Side-chain replacements in a minibinder for a HepT-like protein

Our target is a HepT-like domain-containing protein from Carboxydothermus.

The target sequence: MTPRDIMIISARIKEELKNIKKLEDELIEKGYYSGQKNLKKILSGDSFIIRAVASILHDIYVCIENIFKIIAREFDGKVPASENWHKELLLQMALDIDGVRKRVISRELWEKLEELRGFRHVFRNVYGFNLNEEKILALLIKLPDTLRLFFAEIEEFIEFLQKSVADRE

The starting binder, an 81-residue miniprotein: MTLAEYFREGQRAVDAGDDDAIDALPDSVDPEAKLAQLERARRGEFDSEEDRRFFEDPKNRANLDIKIRILRADREAARRQ

In silico complex, binder last:
Amino acid sequence: MTPRDIMIISARIKEELKNIKKLEDELIEKGYYSGQKNLKKILSGDSFIIRAVASILHDIYVCIENIFKIIAREFDGKVPASENWHKELLLQMALDIDGVRKRVISRELWEKLEELRGFRHVFRNVYGFNLNEEKILALLIKLPDTLRLFFAEIEEFIEFLQKSVADRE
Amino acid sequence: MTLAEYFREGQRAVDAGDDDAIDALPDSVDPEAKLAQLERARRGEFDSEEDRRFFEDPKNRANLDIKIRILRADREAARRQ
């Protein structure tokens, strides 16, 4: 893998980070990054707002997963292809792969993302009025910390990649 | 599978908490074909009378719009690969 390959991979990852930030900014602008008591007031009894928030949570995880697909394809040599590939891909990012790469995400971040992954799968098959408001509230309360950790760990991984290639030259 | 069956089976899997059943749904297997079918239904182009009746219910129509949005987001993300 060349330094140019790392630059291109990093640019692709950064584009998805920008997409995640745009989605986060929508939540901030709407006042959905607030305390639990206030969020309960905002979300209570309004199925349109609940659906909008759920859609944004879904889209955030899709972008996160795209980053993981880039890493799995370019460094690990394969993206999981089973029916459970979403779960397998996320787990793969938390593993050190001897002779290939260090883990991309910590165990702590993996646990937080498992909750969001699980929600995303359920949401794709929801019939609107069955959305679990309490689950969405819990995810939204945790989201600022989850994304802060995600951005930090992905940026650290990119820096590690860039340093590793520079040392080999 | 009709769209009515697809929505009913999805709801069943969700109610059961069955992640494997959710992952086996048709939009996991061929999401482009499912999206095309859903988009035709939103335009009023139904493959069956059952589906036409199903989407006369405003709740089911709202869910149709959400599902189209989800699959379009997935497609856009896939095209960025």

Every structure we discuss, and every conclusion about binding, is computed rather than measured.

We begin with F7S/I22V, for which the model expects binding to fall. In the parent, our best design at any given point, Phe7 of helix 1 rests against the target's Tyr127, and Ile22 of helix 2 against its His121 and Val122. Both replacements remove nonpolar surface, which may be the cost, but the mutant has no reliable pose to confirm it.

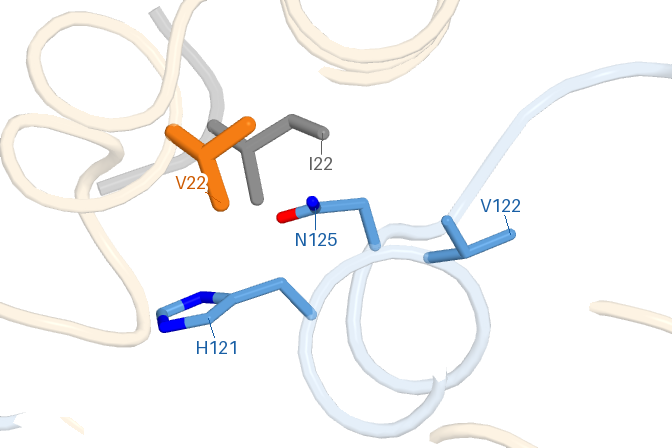
I22V near the target's His121, Val122 and Asn125, with the old side chain gray, the new one orange and target residues blue. Throughout, dashed lines are the polar contacts of just the one model drawn; the text counts only contacts that most of the models share.

With Y6H/K59M/N63M, the binder's hold is predicted to loosen. The parent's Tyr6 only grazes the target's Tyr127. In helix 5, Lys59 lies against the target's Phe129, and Asn63 hydrogen-bonds to the backbone of its Tyr127 and Gly128. Methionine gives up the charge of one and the amide of the other, but the new arrangement is uncertain, and we cannot single out a cause.

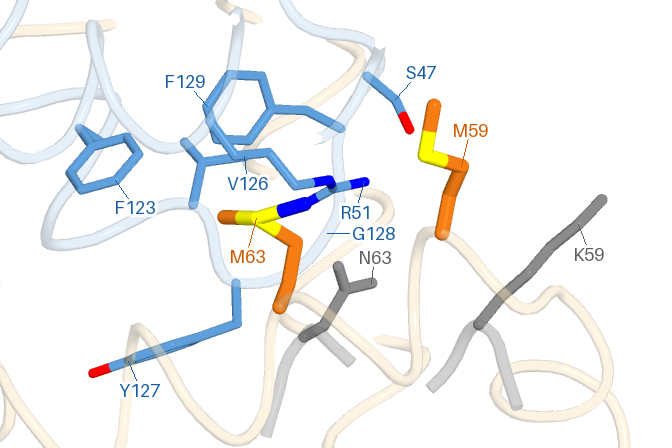
N63M and K59M near the target's Tyr127, Gly128 and Phe129.

For Q11R/V14I/N63L, predicted affinity drops far below the parent's. The binder's Gln11 had hydrogen-bonded to the target's Asn130, and Val14 had leaned on its Val122. Both helix 1 positions grow, while position 63 turns nonpolar. Crowding is one possibility, though the model cannot place this mutant with confidence.

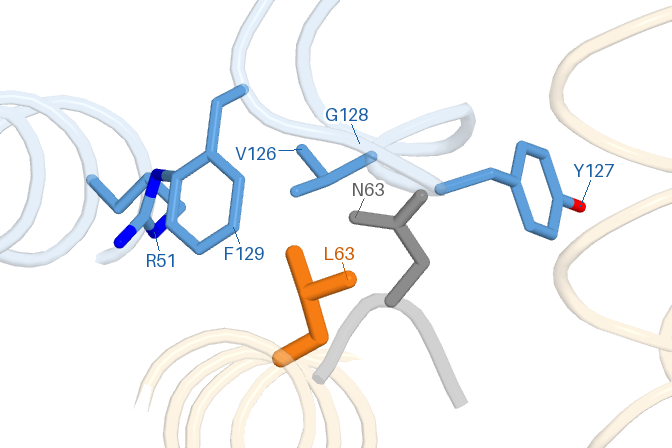
N63L beside the target's Val126, Tyr127, Gly128 and Phe129.

Under L25A/A78V/R80L, modelled binding is severely impaired. The parent's Leu25, in a loop, touches the target's Asn125, Ala78 brushes its Asn66, and Arg80, late in helix 5, forms a salt bridge with its Glu16. Alanine shortens the loop side chain, and leucine cannot pair with a carboxylate. Either could matter, and no dependable pose emerges.

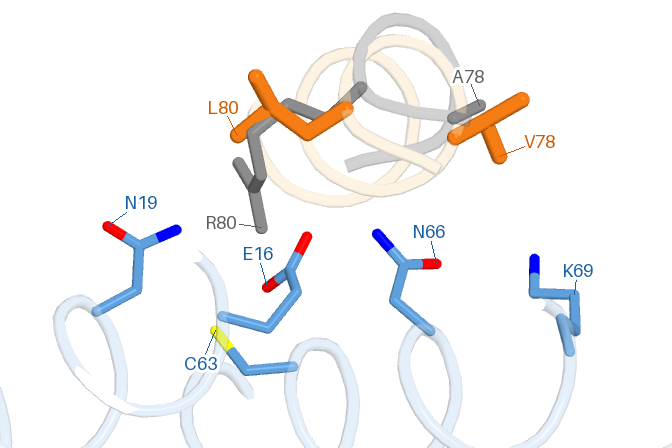
R80L and A78V laid onto the parent's pose, near the target's Glu16 and Asn66.

As for binding, the N63Y mutant is predicted to be impaired. A large aromatic ring takes the place of the small amide that meets the target's loop at Tyr127 and Gly128. The ring's placement is unresolved, so we learn only that this parent does not favor the exchange.

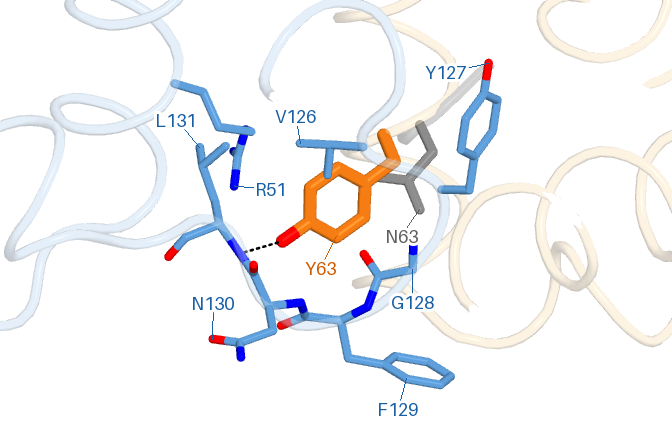
N63Y beside the target's loop residues Val126 and Tyr127 and the neighboring Gly128.

For D27Q/Q81Y, the model expects binding to fall sharply. In the parent, the loop residue Asp27 makes a salt bridge with the target's Arg124, and the terminal Gln81 hydrogen-bonds to its Asn66. The mutant loses a negative charge and trades a flexible amide for a ring. Both are plausible costs, but its position on the target is unsettled.

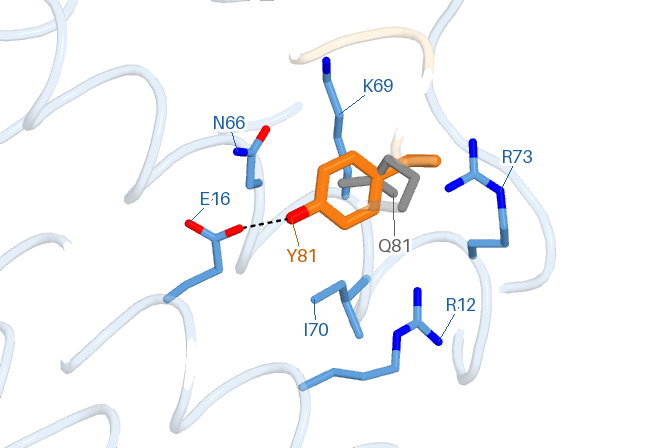
Q81Y near the target's Asn66, Lys69 and Arg73.

With L25F/K59R/R80K in place, we get a looser predicted hold. These replacements are conservative, keeping a hydrophobic group for the target's Asn125 and positive charges for its Phe129 and Glu16. Perhaps shape and reach matter as well as chemical class, although without a trustworthy pose the contacts offer no explanation.

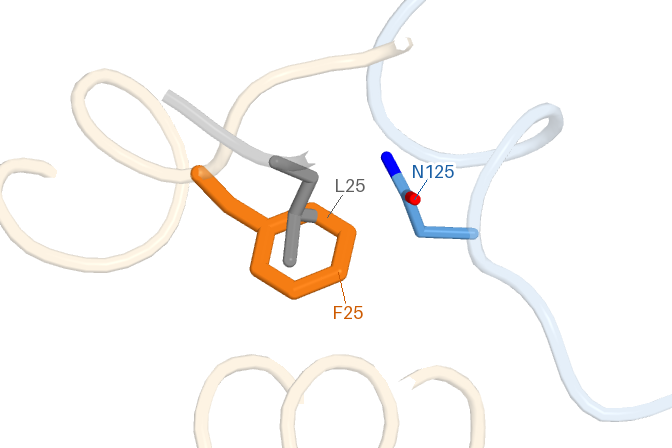
L25F laid onto the parent's pose, next to the target's Asn125.

R8W brings a decline in computed affinity relative to the parent. The binder's Arg8, in helix 1, has only a glancing contact with the target's Tyr127. Tryptophan might in principle stack on that ring, but the model finds no convincing complex, and so faint an original contact does not account for the loss.

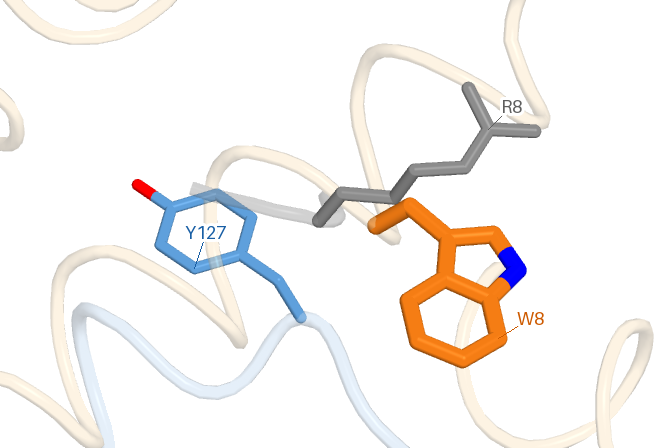
R8W near the target's Tyr127.

Under F7Y/G10L, predicted binding is badly impaired. The first replacement adds a hydroxyl to the binder's ring that meets the target's Tyr127. The second puts a bulky side chain where glycine just skims the target's Asn125. Helix 1 may lack room for these additions, but the pose is too uncertain to tell.

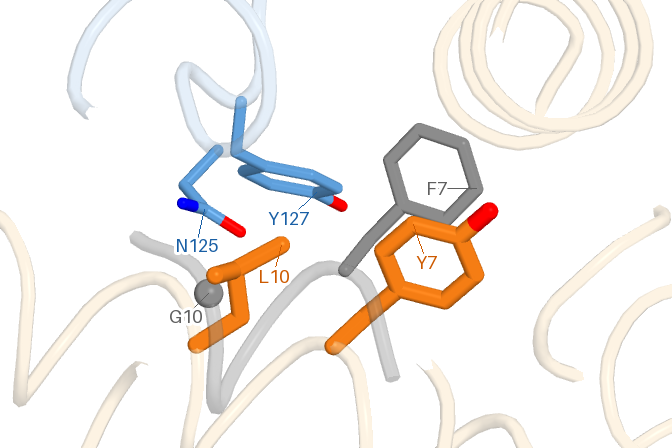
G10L and F7Y near the target's Asn125 and Tyr127.

In binding terms, the R80I mutant is predicted to be much worse. Here the binder's Arg80 changes alone, and isoleucine cannot keep its salt bridge with the target's Glu16. No firm pose results, but we can reasonably infer that a long, positive side chain suits this site. That also fits the earlier leucine and lysine mutants, though both carried other replacements.

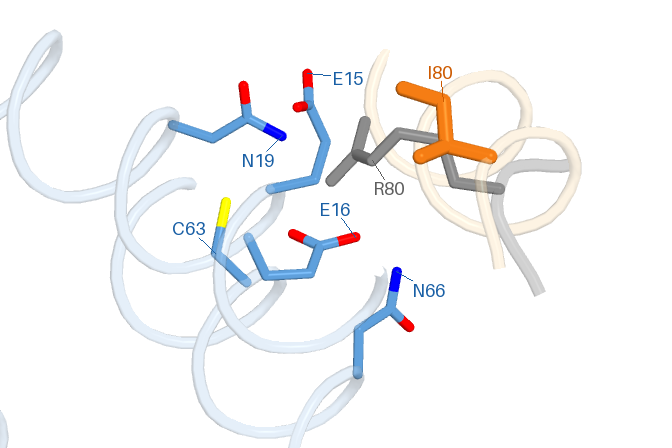
R80I laid onto the parent's pose, near the target's Glu16, Asn19 and Asn66.

For I66D/R69L/A73V, the model expects weaker binding. Along the parent's helix 5, Ile66 nestles against the target's Arg51 and Phe123, Arg69 pairs with its Asp59, and Ala73 lightly touches its His58, Asp59 and Val62. The mutant puts charge at a packing site and removes it from a salt bridge. Either may be unfavorable, and the resulting geometry is unclear.

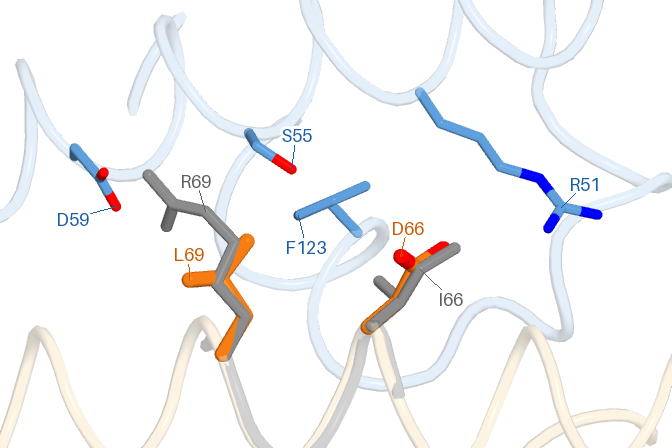
I66D and R69L laid onto the parent's pose, near the target's Arg51, Ser55, Asp59 and Phe123.

With K67H, the predicted hold loosens greatly. The binder's Lys67, in helix 5, lies along the target's Arg124 and donates a hydrogen bond to its backbone. Histidine is shorter, stiffer and mostly neutral, so it probably cannot do the same job. That is an inference from the parent, since the mutant does not dock reliably.

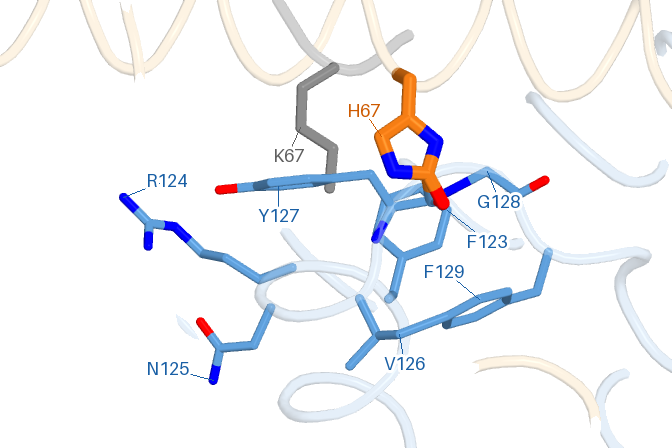
K67H near the target's Phe123, Arg124 and Val126.

For E9Q/S28T, computed affinity again slips below the parent's. The binder's Glu9 has no lasting contact with the target, and its loop residue Ser28 scarcely reaches the target's Arg124. These mild replacements yield no secure pose, and the contacts leave the decline unexplained.

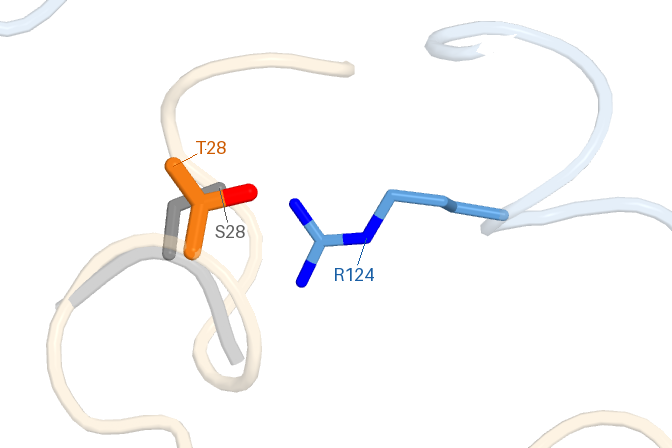
S28T laid onto the parent's pose, beside the target's Arg124.

Under Q11L/D20A/I22F, modelled binding suffers heavily. Leucine cannot make the hydrogen bond from the binder's Gln11 to the target's Asn130, and phenylalanine enlarges the side chain facing its His121 and Val122. The binder's Asp20 had no steady partner on the target. We have no credible pose with which to apportion the loss.

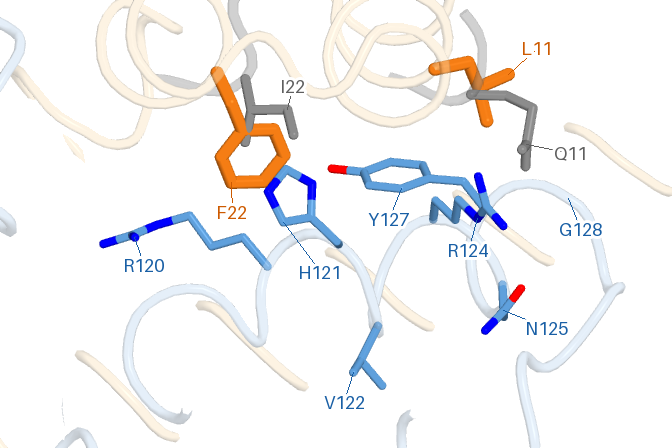
Q11L and I22F near the target's His121, Val122 and Tyr127.

As for binding, the D74E mutant is predicted to be greatly improved. In helix 5, the parent's Asp74 hydrogen-bonds to the target's His58 and forms salt bridges with its Arg120 and Arg124. Glutamate keeps all of these and also packs against His58 and Arg124, while the binder's Ser28 gains a hydrogen bond to Arg124. The extra methylene probably lets the same charge settle more comfortably into this basic site. This mutant becomes the parent.

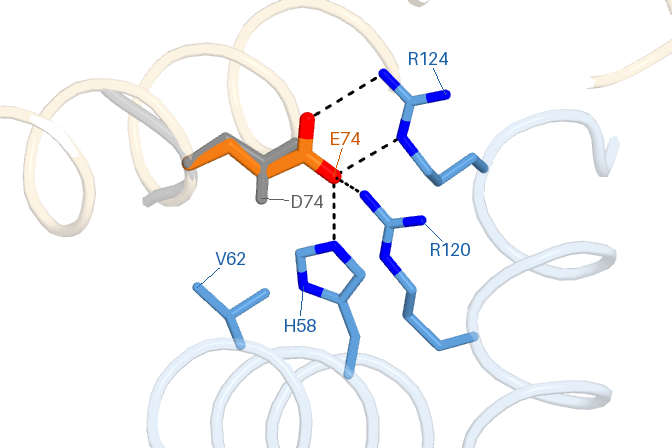
D74E among the target's His58, Val62, Arg120 and Arg124.

For Y6F/N63Y, the model expects binding to rise. The binder's Phe6 now presses against the target's Tyr127, which Tyr6 only grazed. Tyr63 gives up asparagine's hydrogen bond to the backbone of the target's Gly128 and packs against both Tyr127 and Gly128. The binder's Gln11 picks up a hydrogen bond to that backbone, and its Val14 reaches Tyr127. There are apparent costs too: the binder's Ile22 stops packing on the target's His121, Ser28 loses its bond to the target's Arg124, and Asp23 comes near the target's like-charged Glu83.

Remember that N63Y alone lowered predicted binding in the starting design. Here it has both Phe6 and Glu74 for company, so either its effect depends on context or Phe6 outweighs it. We carry both replacements forward.

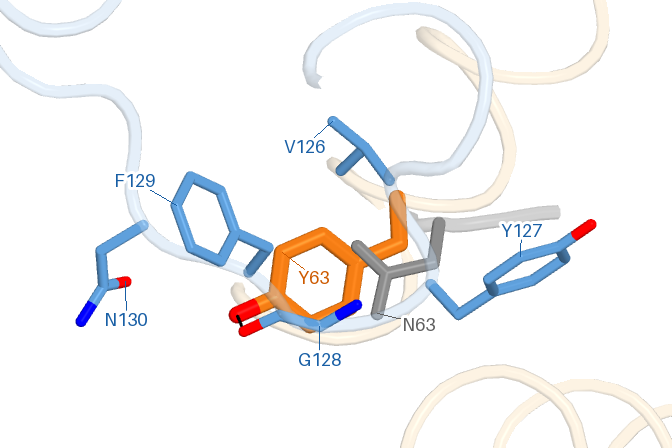
N63Y near the target's Tyr127, Gly128, Phe129 and Asn130.

With K34H/R53E/N60D, the binder's hold is predicted to tighten. None of these positions had a steady target contact in the parent. Now Asp60, in helix 5, has a backbone hydrogen bond with the target's Tyr127, His34 in helix 3 just brushes its Arg124, and Glu53 in helix 4 still makes no regular contact.

The pose also shifts. The binder's Phe6 moves from the target's Tyr127 to Asn125, and Phe7 adds contacts with Asn125 and Val126. The binder's Gln11 loses its bond to the target's Gly128, and Val14 leaves Asn125. The replacements make the binder more negative, which may suit this arginine-rich surface, but none can be credited separately. We keep all three.

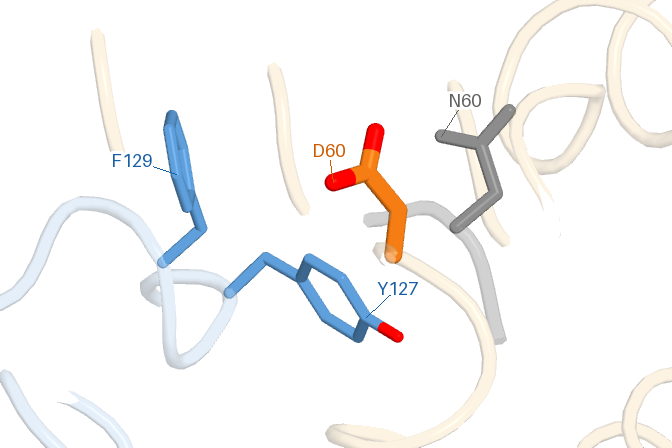
N60D near the target's Tyr127 and Phe129.

That brings us to the best design overall, Y6F/K34H/R53E/N60D/N63Y/D74E. Its predicted binding is far better than that of the starting design, and its interface is modelled with confidence.

Its sequence: MTLAEFFREGQRAVDAGDDDAIDALPDSVDPEAHLAQLERARRGEFDSEEDREFFEDPKDRAYLDIKIRILRAEREAARRQ

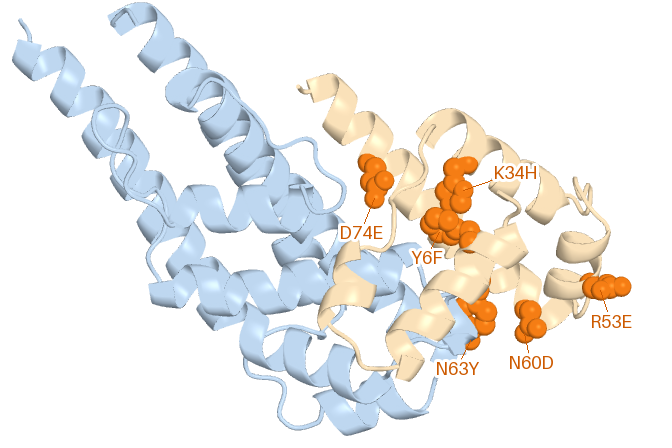
The whole final complex, with the target pale blue, the binder pale orange and side chains that differ from the start as orange spheres.

So what does this target want? The predictions favor a binder whose helix 5 carries much of the interface, with charges matched to their partners. The clearest evidence is for glutamate at position 74, reaching the target's His58, Arg120 and Arg124. Single replacements also support keeping Arg80 opposite the target's Glu16, and Lys67, which in the best design bonds to the backbone of the target's Phe123 and Val126. That model further pairs the binder's Arg69 with the target's Asp59, Asp23 with its Lys87 and Arg117, and Asp27 with its Arg120.

Around these charges, the predictions favor nonpolar and aromatic packing. The binder's Ile66 and Ile70 meet the target's Phe123, while Phe7, Phe54, Phe55, Tyr63 and Leu64 gather around its Tyr127, and Phe6 covers its Asn125. Amides at binder positions 11 and 81 supply hydrogen bonds to the target's Asn130 and Asn66.

The predictions argue against a hydrophobic residue at binder position 80, histidine at 67 and tryptophan at 8. More tentatively, since those replacements came in groups, they discourage shrinking Phe7, resizing Ile22 or Leu25, or putting a charge at 66. And they favor judging each replacement in its own parent, since Tyr63 is unfavorable alone in the starting design yet belongs to the best one.